The starting design is a nanobody modelled against the helices and N-terminus of a bacterial phage integrase. All structures and binding effects described here are computed, and none has been measured.

Target sequence: MTPLRQRMLEDMGIRNFAENTQLSYVQQVSAFARYFDRSPEELGPEQVRVYQSHLVQTKKLAPSSVGTATAALRFLYRVTLKRDWR

Starting nanobody: EVQLVESGGGLVQPGRSLTLSCAASGFSFRFNALGWYRQAPGKQRELVAAILVGDTNYADSVKGRFTISRDNAKNSIYLQMNSLRPEDTALYYCAKESDSSPSFLGRGPYDYWGQGTQVTVSS

Here is the predicted structure of the unmutated complex.
Amino acid sequence: MTPLRQRMLEDMGIRNFAENTQLSYVQQVSAFARYFDRSPEELGPEQVRVYQSHLVQTKKLAPSSVGTATAALRFLYRVTLKRDWR
Amino acid sequence: EVQLVESGGGLVQPGRSLTLSCAASGFSFRFNALGWYRQAPGKQRELVAAILVGDTNYADSVKGRFTISRDNAKNSIYLQMNSLRPEDTALYYCAKESDSSPSFLGRGPYDYWGQGTQVTVSS
């Protein structure tokens, strides 16, 4: 398991996240990173904004699905990467 | 310890289908990237398909013909191979990602391997 993915899982485990929530968050972060073909560590607020717009405008996801993706990205950047620029 | 056990290889005719299985143990199956590599005689080992949770990646040569999938209850991954061609003949390995990879996406390197299962596509 890669170090960043392991750190994120440890942070979720400390907060008693259910395993299905942990799987969902890993999947959402993976989809975000795949969209830009770069590690999340190399991405920032501009990429998050572009991705959220893509989910809403191009994929036309429901508000709850966009909310889940947003929550996962906020967790990664604020809790695991400790970047509080949002 | 990490264990990866492949099965389902065999001899098949061109155009036919085959399903490979890999049973995994000794690590947190659900959160690790797993994949299939193949090595034809005289060639380098190449990535065929990889999966992390629900995120999949395929070699261009197999896109549209091969499908990787996972079953968390059985700690297993599968490779569904359709429209098989003679150039698909190879030893197929199940693989697990390196624990030292710098990437979140699990796109390698892969450094844990099974013993492999032989797929031969011949008329």

Numbering runs sequentially along each chain, not by an antibody scheme. The binder's Phe31, in CDR1, lies among target residues including Leu9, Leu23 and Val26, while its Phe104, in CDR3, nestles against a patch that includes Leu4, Val29 and Pro40. Around them, binder Arg30, Asp55, Glu97 and Arg107 form salt bridges with target Glu19, Arg34, Arg5 and Asp37, respectively. Each variant is made from, and compared with, the parent sequence, meaning the best design so far.

## Variant 1

What do S28G in CDR1 and D99N in CDR3 do?

Result: Predicted binding is essentially unchanged, and the parent sequence stays. Binder Ser28 only grazed target Met1. Binder positions 99 and 32 both lose hydrogen bonds to the Met1 backbone, perhaps offset by a new backbone bond from Ser103 to target Arg5.

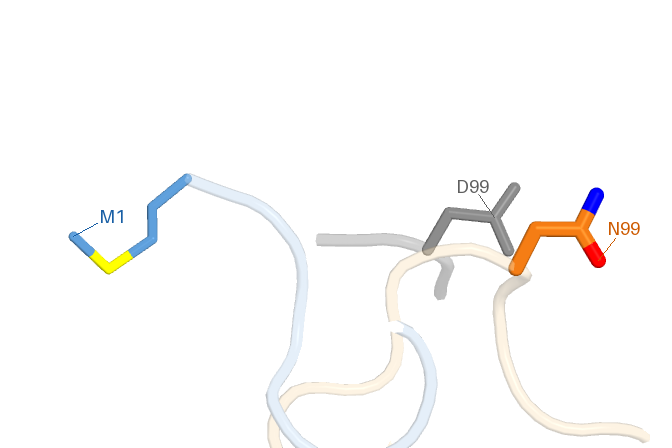
D99N beside target Met1, with the old side chain gray, the new one orange and the target blue. The close-ups each come from a single predicted structure, whose polar contacts are dashed; the text counts only contacts that most of the models share.

## Variant 2

How does the design fare with N32M in CDR1 and E97S in CDR3?

Result: It is a far poorer predicted binder, with no reliable placement on the target. Binder Asn32 hydrogen-bonded to the backbone of target Met1, and Glu97 paired with target Arg5. Methionine and serine probably cannot replace these interactions, though either mutation could be responsible.

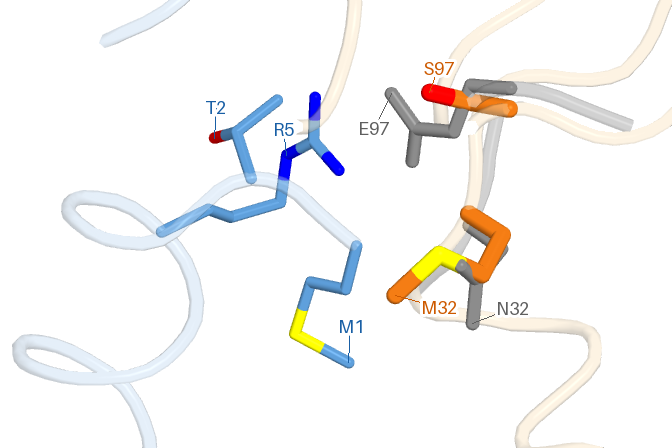
N32M and E97S overlaid on the parent's pose, near target Met1, Thr2 and Arg5.

## Variant 3

What follows from F31S in CDR1 and F104N in CDR3?

Result: The pair is predicted to weaken binding greatly, and no dependable pose emerges. Both binder rings covered broad, largely hydrophobic patches, which small polar side chains are unlikely to fill.

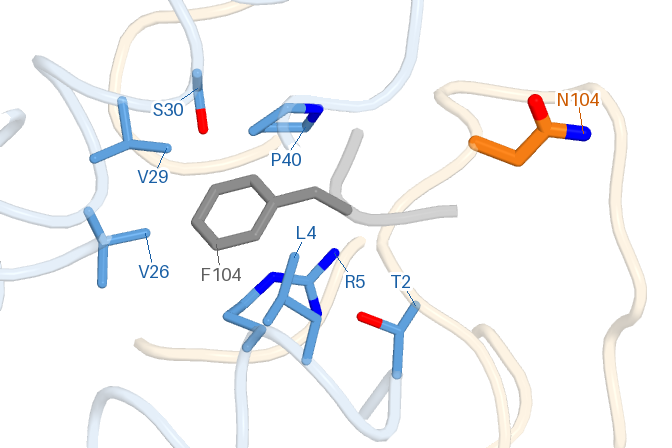
F104N overlaid on the parent's pose, among target Leu4, Arg5, Val26, Val29 and Pro40.

## Variant 4

What is the effect of G54R in CDR2 with D99P in CDR3?

Result: This is a better predicted binder and becomes the parent sequence. Binder Arg54 rests against target Gln27, which glycine hardly reached. Pro99 gives up the hydrogen bond to target Met1, and binder Asp55 loses its salt bridge. The added packing may outweigh these losses, but the two mutations are not separated here.

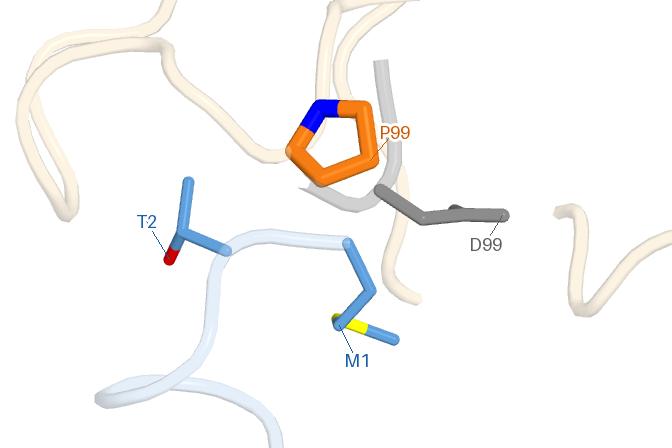
D99P beside target Met1 and Thr2.

## Variant 5

What happens when CDR2 takes V53N and D55Y?

Result: Predicted binding is much weaker. Binder Tyr55 spreads along the target helix from Gln27 to Arg34, but Asn53 loses valine's hold on target Leu23 and Val26, and contacts with target Met1 and Arg5 fall away. A polar group beside hydrophobic residues, or the bulky ring, may unsettle the fit.

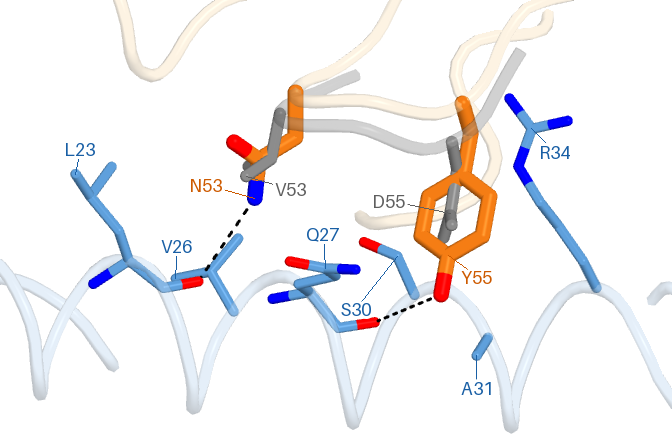
V53N and D55Y against target Leu23, Val26, Gln27, Ser30, Ala31 and Arg34.

## Variant 6

How does R30S in CDR1 compare?

Result: Predicted binding is about the same, and the mutation is not kept. The binder's salt bridge to target Glu19 gives way to faint contact with Glu19 and Leu23, suggesting that this charge pair adds little.

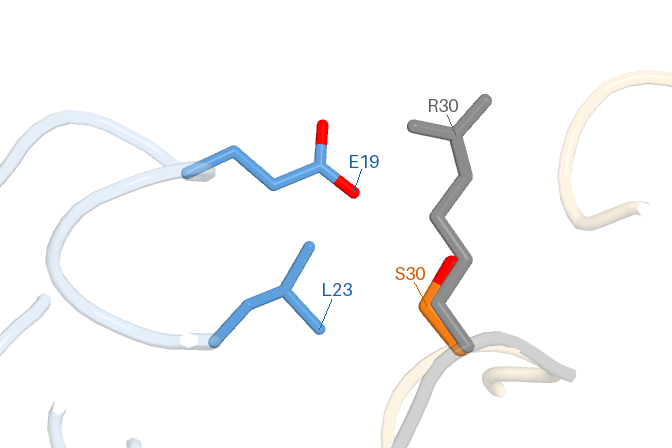
R30S near target Glu19 and Leu23.

## Variant 7

What do S103R and L105I do in CDR3?

Result: They make a poorer predicted binder. Binder Arg103 gains a salt bridge to target Asp37 but leaves target Leu4. Ile105 lacks leucine's backbone hydrogen bond to target Arg34, and binder Phe104 loses one to target Ser30. A longer or β-branched side chain may distort this loop.

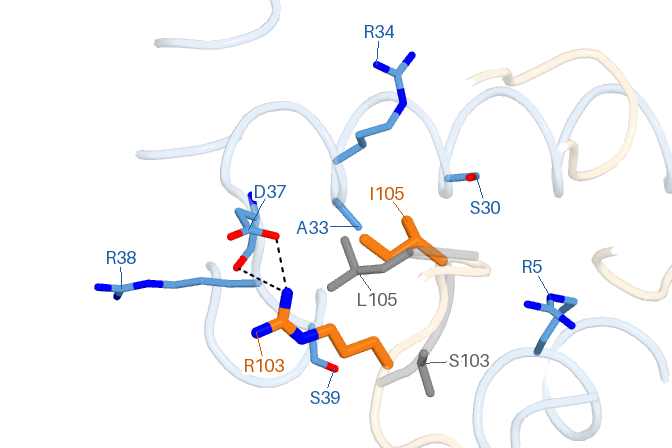
S103R and L105I with target Arg5, Ser30, Ala33, Arg34 and Asp37.

## Variant 8

What comes of D55L in CDR2 with L105G in CDR3?

Result: The pair is predicted to strengthen binding, and both mutations enter the parent sequence. Where binder Asp55 hydrogen-bonded to target Ser30, leucine lies across target Gln27, Ser30, Ala31 and Arg34, whose carbon atoms offer nonpolar surface. Gly105 sheds side-chain contacts but keeps the backbone bond to Arg34, and binder Phe104 gains one to target Arg5.

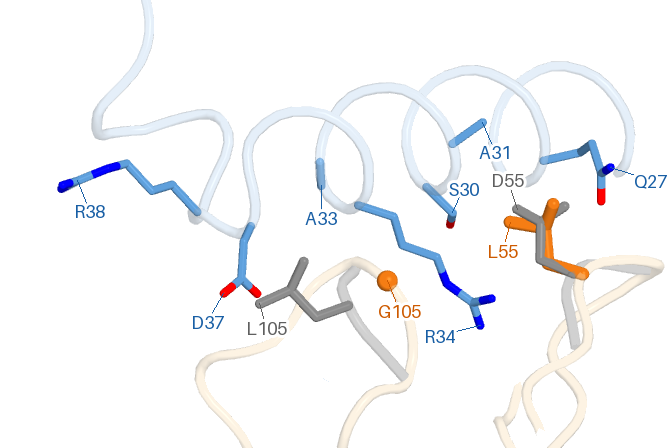
D55L and L105G along target Gln27, Ser30, Ala31, Ala33, Arg34 and Asp37.

## Variant 9

How does the design respond to F104P in CDR3?

Result: It becomes a far poorer predicted binder that cannot be placed with confidence. Proline removes both the ring that met target Leu4, Met8, Val29 and Pro40 and the backbone NH, while restricting the loop's shape. Any of these could matter.

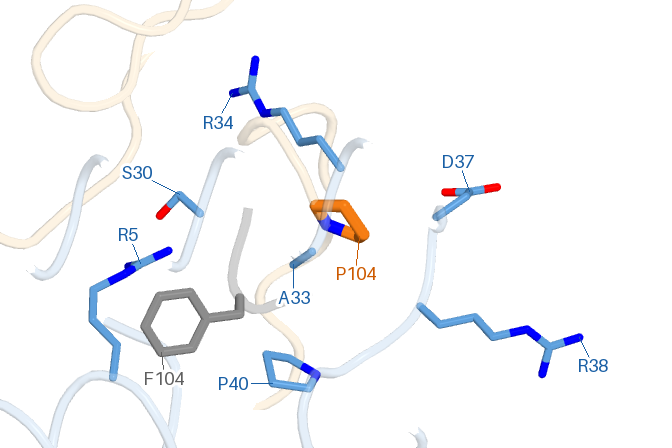
F104P overlaid on the parent's pose, near target Arg5, Ser30, Ala33 and Pro40.

## Variant 10

What if G105L returns leucine to CDR3?

Result: This is predicted to weaken binding. Binder Leu105 touches target Ala33 and Arg34, but the backbone bonds from position 105 to Arg34 and from Phe104 to target Arg5 disappear. Glycine probably lets the loop settle in a way that is worth more than leucine's packing.

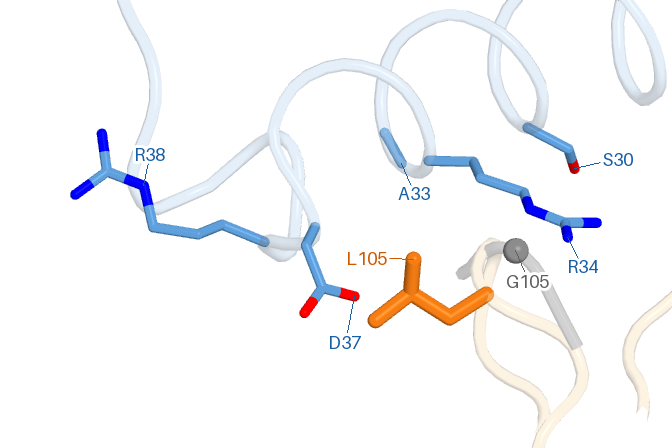
G105L beside target Ser30, Ala33, Arg34, Asp37 and Arg38.

## Variant 11

What is the outcome of F104W and G106Y in CDR3?

Result: The variant is a poorer predicted binder. Binder Trp104 occupies much the same patch and hydrogen-bonds to target Ser30, while Tyr106 leans on target Arg34. However, binder Gly105 loses its backbone bond and Leu55 leaves target Gln27, so the added bulk may displace useful neighbors.

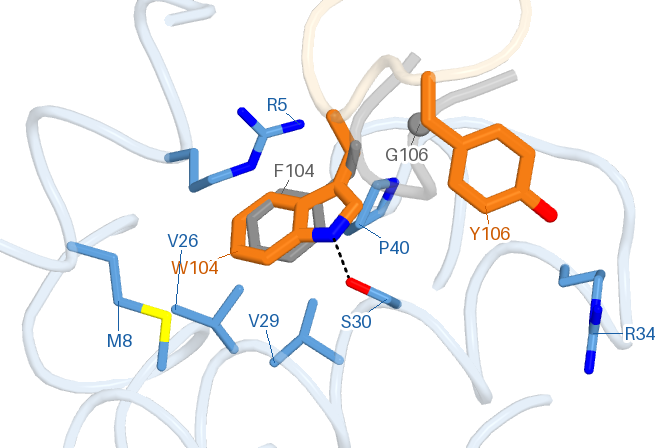
F104W and G106Y among target Arg5, Val26, Val29, Ser30, Arg34 and Pro40.

## Variant 12

How do V53I and N57S in CDR2 fare?

Result: They are predicted to weaken binding sharply. The pose moves, with binder Ile53 meeting target Leu9 and Leu23 instead of Gln27, and binder Phe31 sliding off target Gln22 and Leu23. Ser57 loses only a glancing contact with target Arg34, so isoleucine's extra carbon is a plausible but unproven cause.

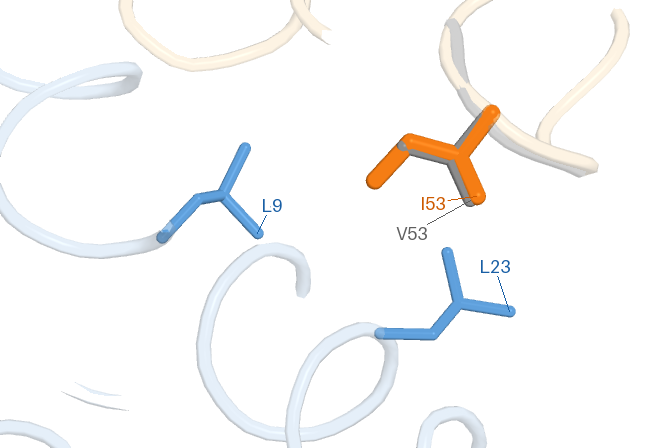
V53I near target Leu9 and Leu23, with the old binder overlaid on the new pose.

## Variant 13

What happens with L55E in CDR2 and P99D in CDR3?

Result: Predicted binding holds level, so the parent sequence stays. Binder Glu55 trades most of leucine's packing for a salt bridge to target Arg34, while Asp99 regains the hydrogen bond to target Met1. The mutations could both be neutral, or they could cancel.

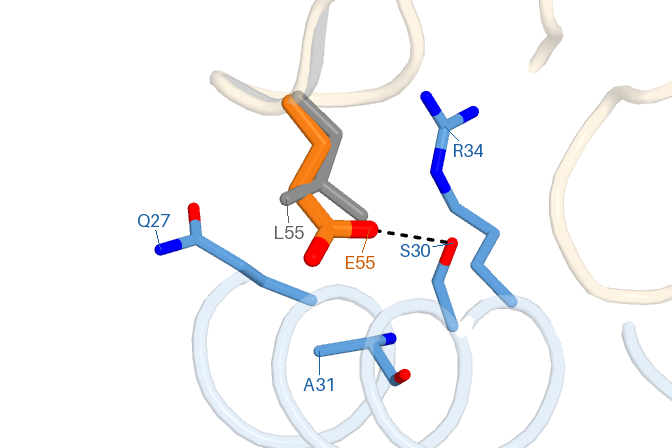
L55E facing target Gln27, Ser30, Ala31 and Arg34.

## Variant 14

What does P99D do alone?

Result: It gives a better predicted binder and is carried forward. Binder Asp99 hydrogen-bonds to the backbone of target Met1, which proline only brushed. Since variant 1 tolerates losing that bond, relief from proline's rigidity may also contribute. The comparison implies that L55E cancels this gain in variant 13, and hints that G54R drives the gain in variant 4.

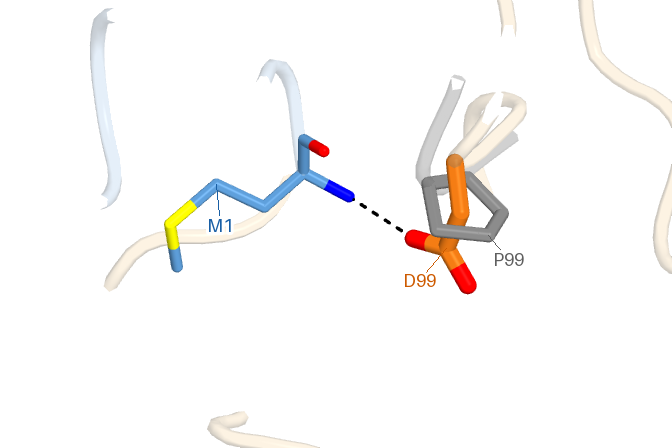
P99D beside target Met1.

## Variant 15

What effect does N57E have in CDR2?

Result: It makes no appreciable difference to predicted binding and is not retained. Binder Asn57 scarcely reached target Arg34, and glutamate finds no lasting partner despite its complementary charge.

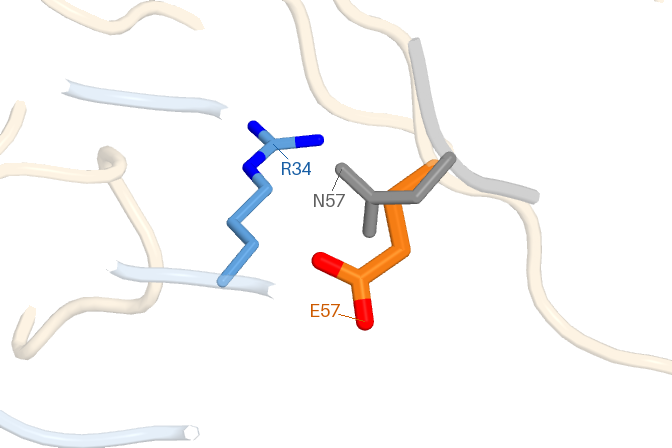
N57E near target Arg34.

## Variant 16

How do G105T and R107Q in CDR3 compare?

Result: Together they make a poorer predicted binder. Binder Thr105 contacts target Ala33 and Arg34 but loses the backbone bond, as leucine does in variant 10. Gln107 no longer lies against Arg34, and binder Asn32 releases target Met1. Each mutation's share is unresolved.

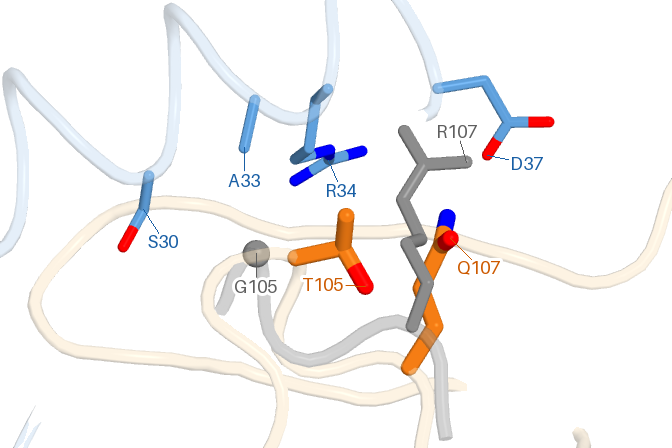
G105T and R107Q with target Ser30, Ala33, Arg34 and Asp37.

## Variant 17

What if L55D returns aspartate to CDR2?

Result: The mutation is predicted to weaken binding greatly. Binder Asp55 hydrogen-bonds to target Ser30 and pairs with target Arg34, but leucine's broad packing is gone, as are backbone bonds from binder Phe104 and Gly105 to those same residues. The polar contacts probably fail to repay the cost of stripping water from a carboxylate.

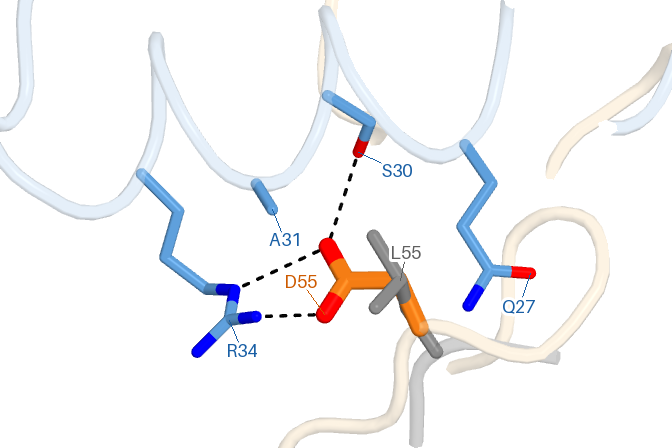
L55D facing target Gln27, Ser30, Ala31 and Arg34.

## Variant 18

What follows from L55E in CDR2 with G105L in CDR3?

Result: This is a much poorer predicted binder. Binder Glu55 bonds to target Gln27 and Arg34, and Leu105 adds packing, yet CDR3 loses backbone bonds to target Arg5 and Arg34. Earlier comparisons count against each mutation, so their costs probably accumulate.

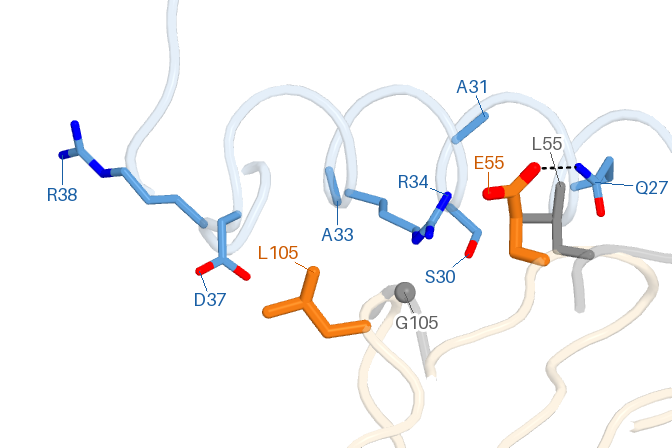
L55E and G105L along target Gln27, Ser30, Ala31, Ala33, Arg34 and Asp37.

## The overall best design

Variant 14 is the best of the series and a far better predicted binder than the start, from which it differs by G54R, D55L and L105G.

Final sequence: EVQLVESGGGLVQPGRSLTLSCAASGFSFRFNALGWYRQAPGKQRELVAAILVRLTNYADSVKGRFTISRDNAKNSIYLQMNSLRPEDTALYYCAKESDSSPSFGGRGPYDYWGQGTQVTVSS

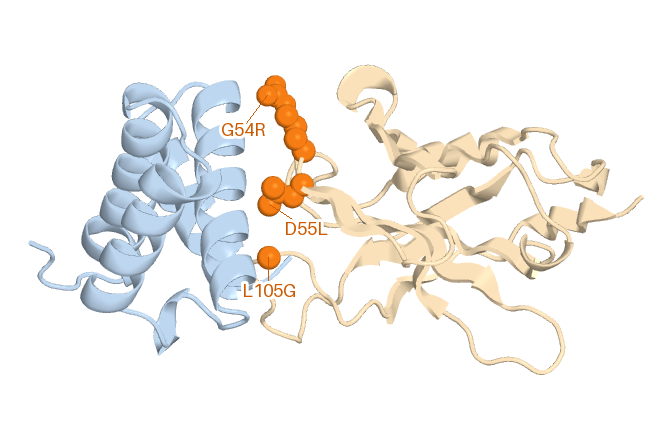
The final complex, with the target pale blue, the binder pale orange and side chains that differ from the start as orange spheres.

## What the target wants

The predictions favor phenylalanines at binder positions 31 and 104 to cover the target's hydrophobic patches, although only 104 is tested alone. Single mutations support leucine at 55 against the target helix from Gln27 to Arg34, glycine at 105 where the loop backbone meets that helix, and aspartate over proline at 99 beside target Met1. Paired mutations give less direct support for a compact hydrophobic Val53, for Arg54 beside target Gln27, and for Asn32 and Glu97 as polar partners of target Met1 and Arg5. Binder positions 30 and 57 tolerate the changes tried.

The predictions disfavor acidic residues at 55, proline at 104 and added bulk around 103 to 106. A new salt bridge or a larger side chain is not expected to help if it costs the binder its hydrophobic packing or the backbone hydrogen bonds of CDR3.